# Mutating a minibinder against the SIS domain of glutamine–fructose-6-phosphate aminotransferase

The target is the SIS domain of glutamine–fructose-6-phosphate aminotransferase [isomerizing] from Symbiobacterium thermophilum.

Target sequence: AAEALAGHDDVFFIGRNLDYAVALEAQLKLKEISYIHAEAYAAGELKHGPLALITDGVPVVALNTQPDLAEKTISNIQETRARGAFVLGLAQEGDEETARHCDRIFYLPRTHRLLTPALAVIPMQLLAYYAATARGTDVDKP

Starting minibinder sequence: DPYSDEDKRIVDQVIKNLTELANLIGGKKAKEYIKRAYRIAKEAKNLEDFLIKMEEATTEYLKSQ

This is the structural model for those sequences.
């Protein structure tokens, strides 16, 4: 996993609806406390430009916690992987289908919808830091 | 144990995920972060307190890098 992430400047977060809002929060927190270059995109916006930035080995953190949107987000995961992205998934416990499409999976406990953002934002920051560190970038440098 | 069974399940899963991620990052500070995470899980008053303290610990850890 570390070797697959090496040599990339950007970490992308993707998610839909509430998951996108969590991705934006993670991006904002990282900007305030570090110089990790993480960019959050609504998963449905990938075709409007961000897919051109996805090349072989680029790390993508995909948050998929909304059951009614899960298939659409999986489709977006598949699009990024087709372009060579290394996908780190963050999904609900029992979501084996999302796991099948990610290079690595981490599971959030199922809980009340209002708590999921607080649970997700913490590991998303560590995932981004891991991806940046694997690329050898100085996460404290502008 | 100050947690309900449901909250304990959530805390345990969060600790498992954070431990796995910190181990992937590696290093002495990652090991200290993991130890702090377990201490927070043991000492927190409830799930909300756990999450607040974990967010603070994570912020401090990332700043220290």
């Amino acid at each position: 996993a570390a070797e697959a992430l090496a040599g990339h400047d950007d970490v992308f977060f993707i998610g839909r609806n509430l998951d996108y809002a969590v991705a934006l929060e993670a991006q904002l927190k990282l900007k305030e406390i570090s110089y990790i270059h993480a960019e959050a995109y609504a998963a449905g916006e990938l075709k409007h430009g961000p897919l051109a930035l996805i090349t072989d080995g680029v790390p993508v953190v995909a948050l998929n916690t909304q059951p009614d949107l899960a298939e659409k987000t999986i489709s977006n995961i598949q699009e990024t992987r087709a372009r060579g992205a290394f996908v780190l998934g963050l999904a609900q416990e029992g979501d084996e289908e999302t796991a099948r499409h990610c290079d690595r999976i981490f599971y959030l406990p199922r809980t009340h919808r209002l708590l999921t953002p607080a649970l997700a934002v913490i590991p998303m920051q560590l995932l981004a830091y891991y991806a940046a560190t694997a690329r050898g970038t100085d996460v404290d440098k502008p | 144990d100050p947690y309900s069974d449901e909250d304990k399940r959530i805390v345990d899963q969060v600790i498992k995920n954070l431990t796995e991620l910190a181990n992937l990052i590696g290093g002495k500070k990652a090991k200290e972060y993991i130890k702090r995470a377990y201490r927070i899980a043991k000492e927190a008053k409830n799930l909300e307190d756990f999450l607040i303290k974990m967010e603070e610990a994570t912020t401090e850890y990332l700043k220290s890098q």

All structures and binding effects described here are computed, and none has been measured.

## I10M/L51W/T59K

The starting design is the first template, the best design so far on which each variant is built. Its Ile10 rests on target Pro109 and Leu119, its Leu51 on Leu119, and its Thr59 on Ile33.

Together, the mutations are predicted to weaken binding greatly, and the template stays. No reliable pose emerges, so contacts cannot explain the loss. Added bulk at 51 or a charge at 59 may suit these nonpolar partners poorly.

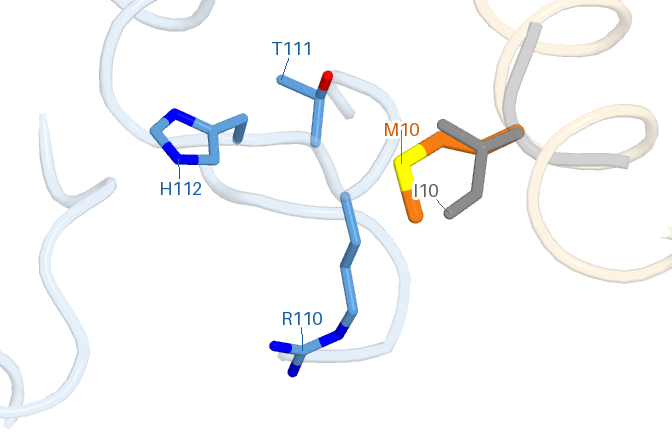
I10M near target Arg110, Thr111 and His112, with the old binder laid onto the new pose, the old side chain gray, the new one orange and target residues blue. These views use one predicted model apiece and draw its polar contacts as dashes; some don't hold up in repeat predictions, and the text doesn't count them.

## N17Y/T59L

Binder Asn17, in helix 1, hydrogen bonds to the backbone of target Tyr107, while binder Thr59, in helix 3, touches target Ile33.

The pair brings a large predicted loss and is dropped. The binder cannot be placed with confidence. A tyrosine ring may not fit where the small amide meets the target's strand, but its effect cannot be separated from that of T59L.

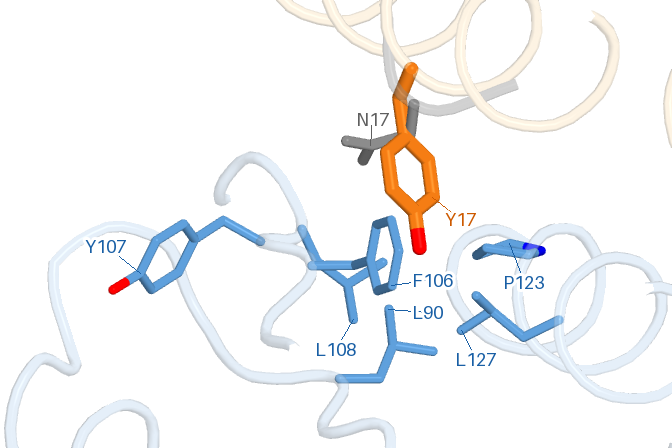
N17Y among target residues including Phe106, Tyr107, Leu108 and Pro123.

## N46S

Asn46 lies in a binder loop and has no lasting contact with the target.

Predicted affinity is essentially unchanged, so the template keeps asparagine. Serine also stays clear of the target, which probably explains the indifference. Elsewhere, binder Leu51 picks up target Leu115, and binder Leu18 loses target Leu126.

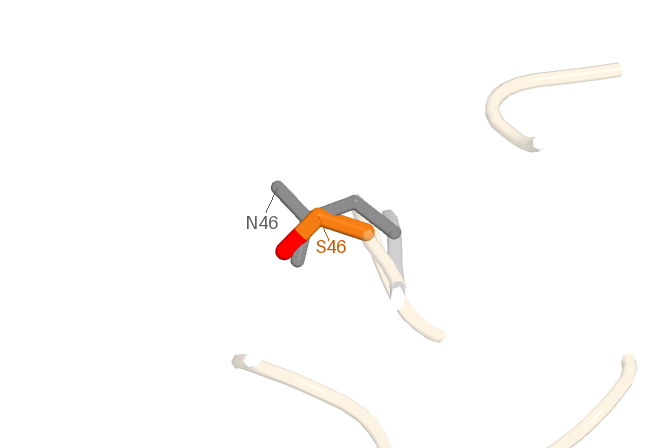
N46S, with no target residue near enough to be drawn.

## Y61F

Tyr61, in binder helix 3, lies against target Leu126. The mutation removes only its hydroxyl group.

This change is predicted to stabilize the complex, and the variant becomes the template. Phe61 meets the same leucine, so no new contact accounts for the gain. Plausibly the ring does the useful work, while the hydroxyl is costly to strip of water beside a nonpolar partner.

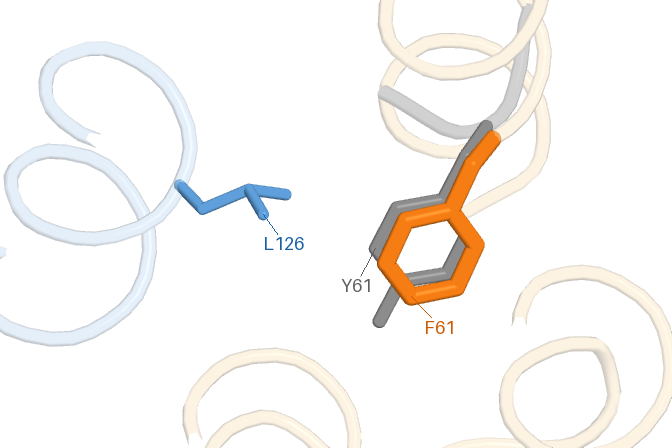
Y61F beside target Leu126.

## Q13W

Binder Gln13 sits in helix 1 against target Pro109. Tryptophan replaces its flexible amide side chain with a broad double ring.

Predicted affinity decreases sharply, and the template is retained. Trp13 reaches target Phe106, Leu108 and Leu119 as well as Pro109, and new contacts appear elsewhere. However, binder Asn17 loses its hydrogen bond to target Tyr107, and binder Leu18 and Glu20 lose target Pro123 and Phe106, respectively. The ring seems to make room by disturbing the rest of its helix: a residue can touch more of the target while the whole fits less well.

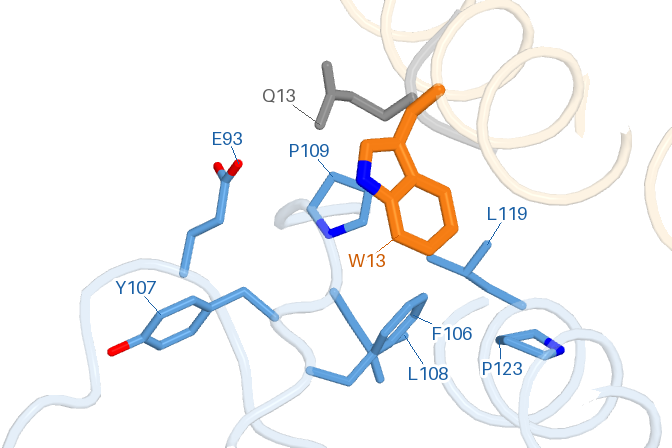
Q13W with target residues including Phe106, Leu108, Pro109 and Leu119.

## E6S/L24Q/T58V

Binder Glu6 only grazes target Arg110 and Thr111. Binder Leu24 nestles against target Arg104, Phe106 and Tyr130, and binder Thr58 against target Ile122 and Leu126.

The variant is predicted to bind far worse and is set aside. Its pose is too uncertain to interpret. Putting a polar amide where Leu24 meets aromatic rings is a reasonable suspect, although the other mutations may contribute.

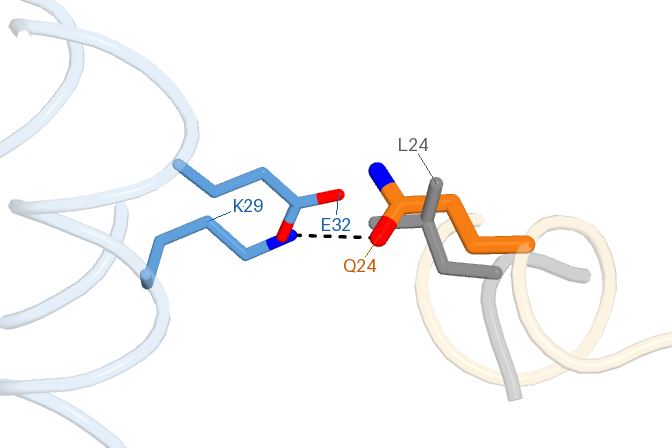
L24Q near target Lys29 and Glu32, with the old binder superimposed on the new pose.

## L18F/Q65I

Binder Leu18 contacts target Ile122, Pro123 and Leu126. Gln65, the binder's last residue, leans on target Tyr129.

These mutations are predicted to destabilize the complex severely, and neither is kept. There is no dependable pose to inspect. Phenylalanine may be too bulky against the target helix, but Q65I could also be responsible.

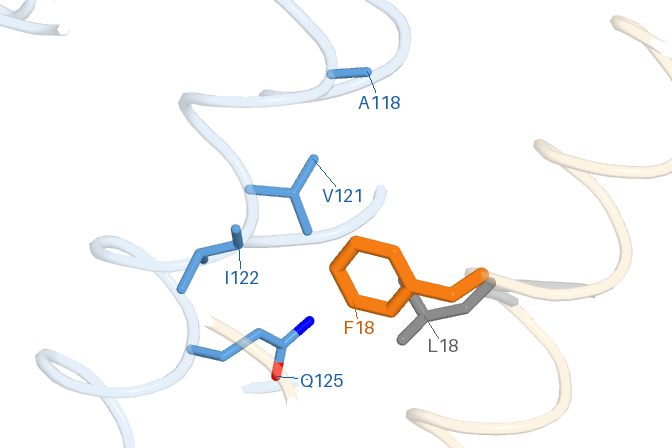
L18F near target Ala118, Val121, Ile122 and Gln125, with the old binder overlaid on the new pose.

## E55H

In the template, Glu55 of helix 3 forms a salt bridge with target Lys29, hydrogen bonds to target Gln125 and touches target Ile122.

The result is a large predicted loss, so glutamate stays. His55 only brushes those partners and target Val121, while binder Leu24 and Lys63 lose target Arg104 and Ile33, respectively. Histidine is mostly neutral and cannot supply a carboxylate's charge. Since it is the only mutation, the polar interactions of Glu55 appear to be an important anchor.

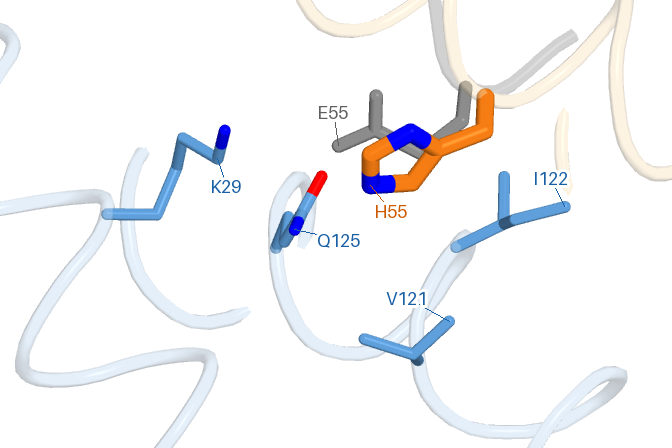
E55H with target Lys29, Val121, Ile122 and Gln125.

## Q13I/V14S

These positions are neighbors in binder helix 1. Gln13 rests on target Pro109, and Val14 makes marginal contact with target Leu119.

Predicted affinity increases, and both mutations join Y61F in the template. Ile13 still rests on Pro109, while Ser14 lightly touches target Pro109 and Leu119. A compact hydrocarbon may match the proline ring better than glutamine does, without the disruption seen with tryptophan. The gain nevertheless belongs to the pair, as neither is tested alone.

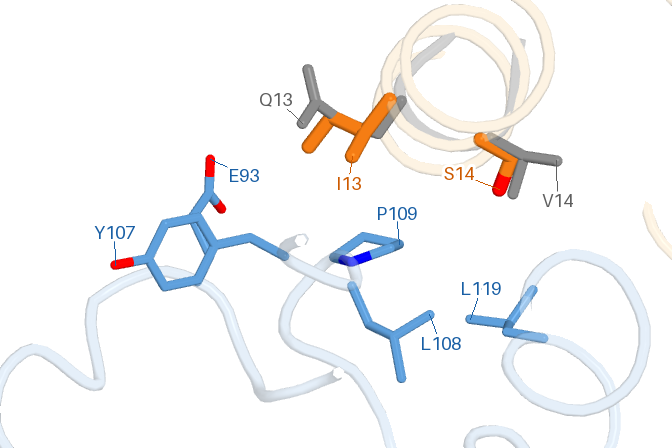
Q13I/V14S with target residues including Glu93, Pro109 and Leu119.

## I10Y/Q65L

Binder Ile10 lies against target Pro109 and Leu119, and binder Gln65 against target Tyr129.

The combination is predicted to weaken binding substantially, leaving the template as it is. With no trustworthy pose, the cause remains open. Each position has also changed in an earlier variant with a large predicted loss, which suggests sensitivity without establishing it for either.

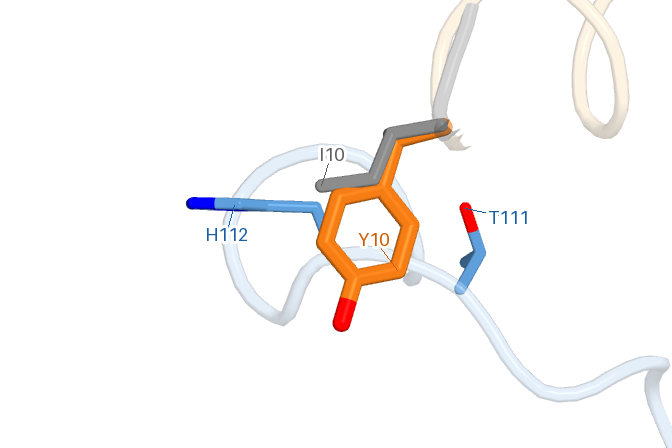
I10Y near target Thr111 and His112, with the old binder laid onto the new pose.

## T58I/K63I/Q65W

All three mutations make the binder's C-terminal end more hydrophobic. Its Thr58 contacts target Ile122 and Leu126, its Lys63 target Ile33, and its Gln65 target Tyr129.

This variant is predicted to bind much worse and is discarded. Its placement is unresolved, so no specific clash can be blamed. Hydrophobicity alone seems insufficient, even opposite nonpolar residues; shape probably matters too.

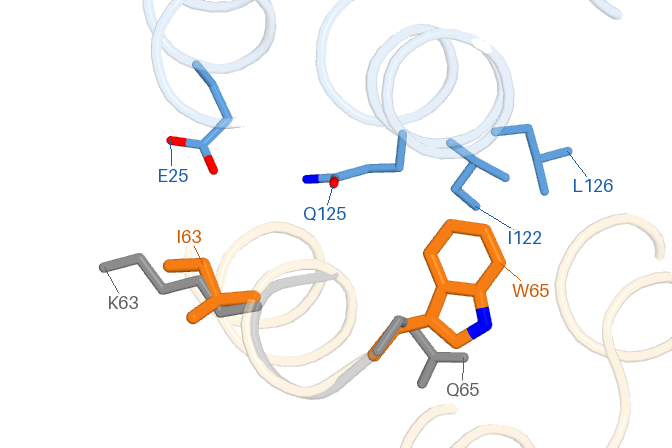
K63I/Q65W near target Glu25, Ile122, Gln125 and Leu126, with the old binder superimposed on the new pose.

## N17L/L18V/N46S

Binder Asn17 hydrogen bonds to the backbone of target Tyr107, and binder Leu18 meets target Ile122, Pro123 and Leu126. Asn46, in the binder loop, has no steady partner on the target.

The three are predicted to strengthen binding, and all enter the template. Leu17 trades the hydrogen bond for nonpolar contact with target Phe106, Leu108 and Pro123. Val18 retains only Leu126, and Ser46 remains off the interface. Because N46S alone makes little difference, the gain probably comes from repacking along helix 1.

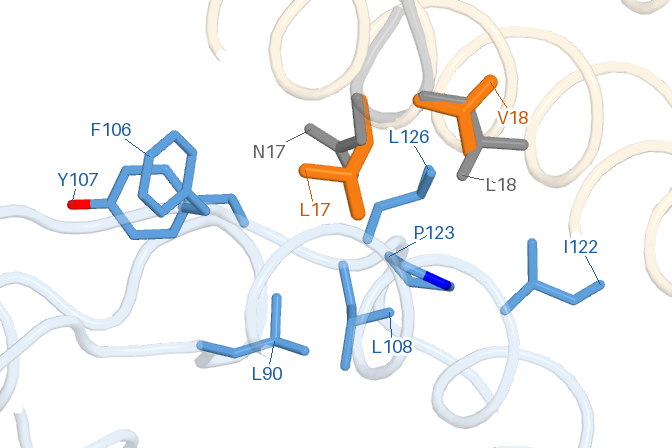
N17L/L18V with target residues including Phe106, Leu108, Pro123 and Leu126.

## L17N

This mutation restores asparagine at binder position 17 while keeping Val18 and Ser46. The outgoing leucine touches target Phe106, Leu108 and Pro123.

Predicted binding is about the same, and the template keeps Leu17. Asn17 regains the backbone hydrogen bond to target Tyr107, while binder Glu20 and Thr58 lose target Phe106 and Ile122, respectively. Hydrogen bonding and nonpolar packing appear to be comparable solutions here. By elimination, L18V becomes the likeliest source of the preceding gain, although it is not tested alone.

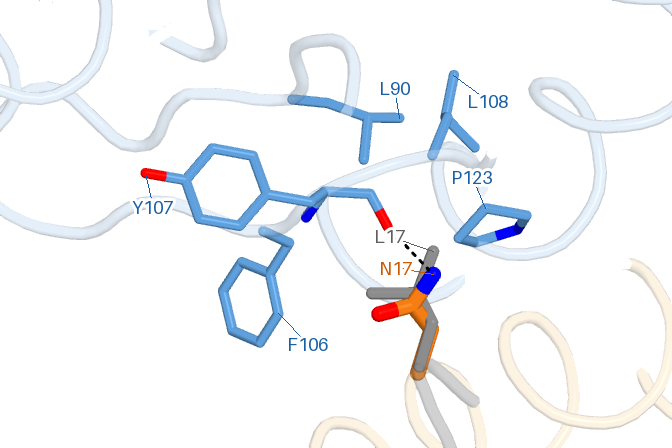
L17N with target residues including Phe106, Tyr107, Leu108 and Pro123.

## Y33L/T58M

Tyr33 in binder helix 2 and Thr58 in helix 3 converge on target Leu126. Thr58 also touches target Ile122.

A large predicted loss follows, and the template is unchanged. Leu33 scarcely reaches Leu126, and Met58 contacts target Gln125 and Leu126 but not Ile122. Despite some new contacts elsewhere, binder Glu55 loses its hydrogen bond to Gln125, and binder Leu62 and Leu24 lose target Leu126 and Arg104, respectively. Shortening one side chain while lengthening the other may upset the fit around Leu126.

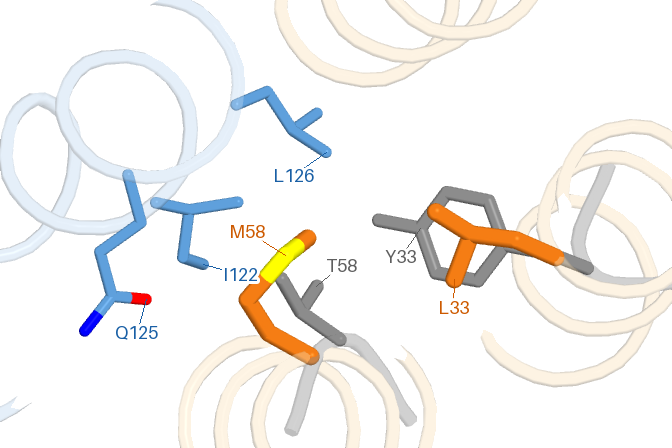
Y33L/T58M with target Ile122, Gln125 and Leu126.

## I13M/V18I/T19S

In binder helix 1, Ile13 touches target Pro109, Val18 touches target Leu126, and Thr19 makes no persistent target contact.

Predicted affinity holds roughly level, so the mutations are not adopted. Met13 adds target Glu93, Ile18 adds target Ile122, and Ser19 stays out of contact. Binder Leu24 and Lys63 lose target Arg104 and Ile33, perhaps offsetting those additions. Positions 13 and 18 seem to tolerate some variation among nonaromatic hydrophobic residues.

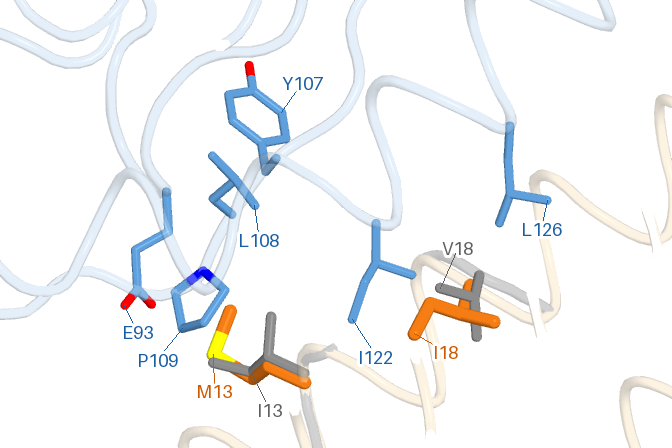
I13M/V18I with target residues including Glu93, Pro109, Ile122 and Leu126.

## L47W/L62E

Both positions belong to binder helix 3. Leu47 just brushes target Leu115, whereas Leu62 sits among target Ile33, Gln125, Leu126 and Tyr129.

The pair is predicted to destabilize the complex greatly and is not carried forward. No convincing pose is found. Burying a carboxylate in the largely nonpolar surroundings of Leu62 would be expensive, though the bulk of Trp47 may also matter.

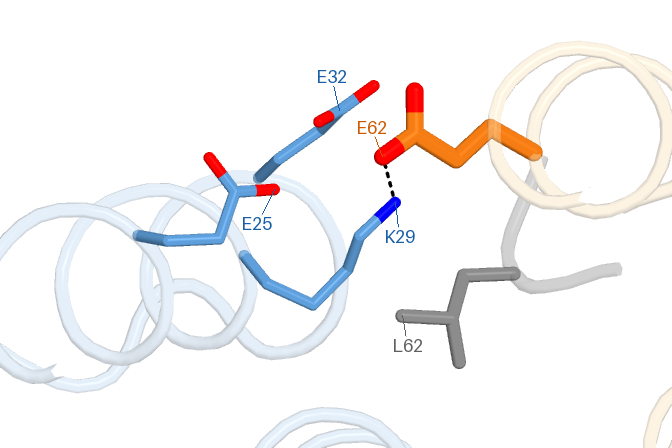
L62E near target Glu25, Lys29 and Glu32, with the old binder overlaid on the new pose.

## I13Y/L17F/K63F

Aromatic residues replace binder Ile13, which contacts target Pro109; binder Leu17, which contacts target Phe106, Leu108 and Pro123; and binder Lys63, which contacts target Ile33.

Predicted affinity decreases steeply, and the template stands. Tyr13 spreads over target Tyr107, Leu108 and Pro109. Phe17 leaves Phe106 and adds target Pro109 and Leu119, while Phe63 keeps Ile33. Some contacts form elsewhere, but binder Ile10 loses Pro109 and Leu119, and binder Val18 loses target Leu126. As with Q13W, rings on helix 1 may displace their neighbors, although no single mutation is isolated here.

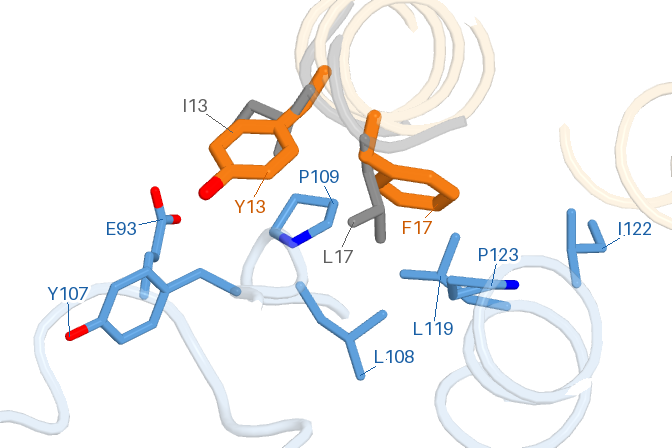
I13Y/L17F with target residues including Tyr107, Leu108, Pro109 and Leu119.

## The final design: Q13I/V14S/N17L/L18V/N46S/Y61F

The best design overall is the template established by N17L/L18V/N46S. It is predicted to bind far better than the starting design, and its interface is modelled with confidence.

Final sequence: DPYSDEDKRIVDISIKLVTELANLIGGKKAKEYIKRAYRIAKEAKSLEDFLIKMEEATTEFLKSQ

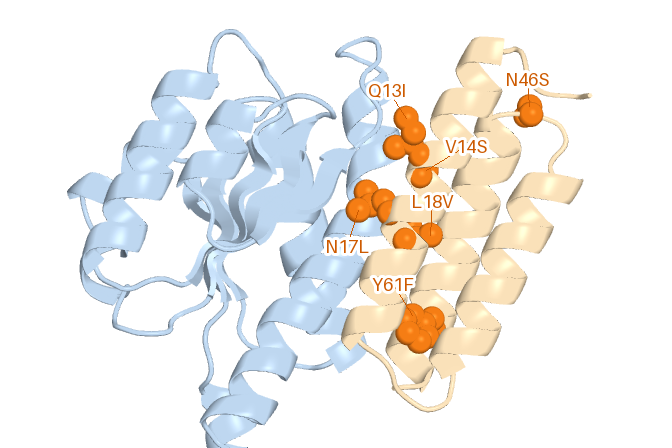
The whole final complex, with the target pale blue, the binder pale orange and side chains that differ from the start shown as orange spheres.

## What this target wants from a binder

The predictions favor a closely fitted hydrophobic face. On binder helix 1, Ile10 and Ile13 cover target Pro109, while Leu17, Leu21, Leu24 and Ile25 line the surface formed by target Phe106, Pro123, Leu126 and Tyr130. Target Leu126 is a hub, also met by binder Val18, Tyr33, Thr58, Phe61 and Leu62.

At binder position 61, phenylalanine is favored over tyrosine. Position 13 accepts isoleucine or methionine alongside Ser14, and position 18 accepts the beta-branched valine or isoleucine, though this evidence comes from combined mutations. Position 17 can use either leucine for packing or asparagine for a hydrogen bond to the target backbone.

Among the polar contacts, the predictions favor keeping binder Glu55 opposite target Lys29 and Gln125. In the final model, binder Thr59 also hydrogen bonds to Lys29, and binder Arg9, never mutated, forms a salt bridge with target Glu93.

The clearest things to avoid in the binder are tryptophan at 13 and histidine at 55. With less certainty, the predictions also disfavor aromatic rings at 10, 17 and 18, polar or charged replacements for Leu24 and Leu62, and larger side chains at 58. They favor side chains that fit their own sites while leaving the surrounding interface in place.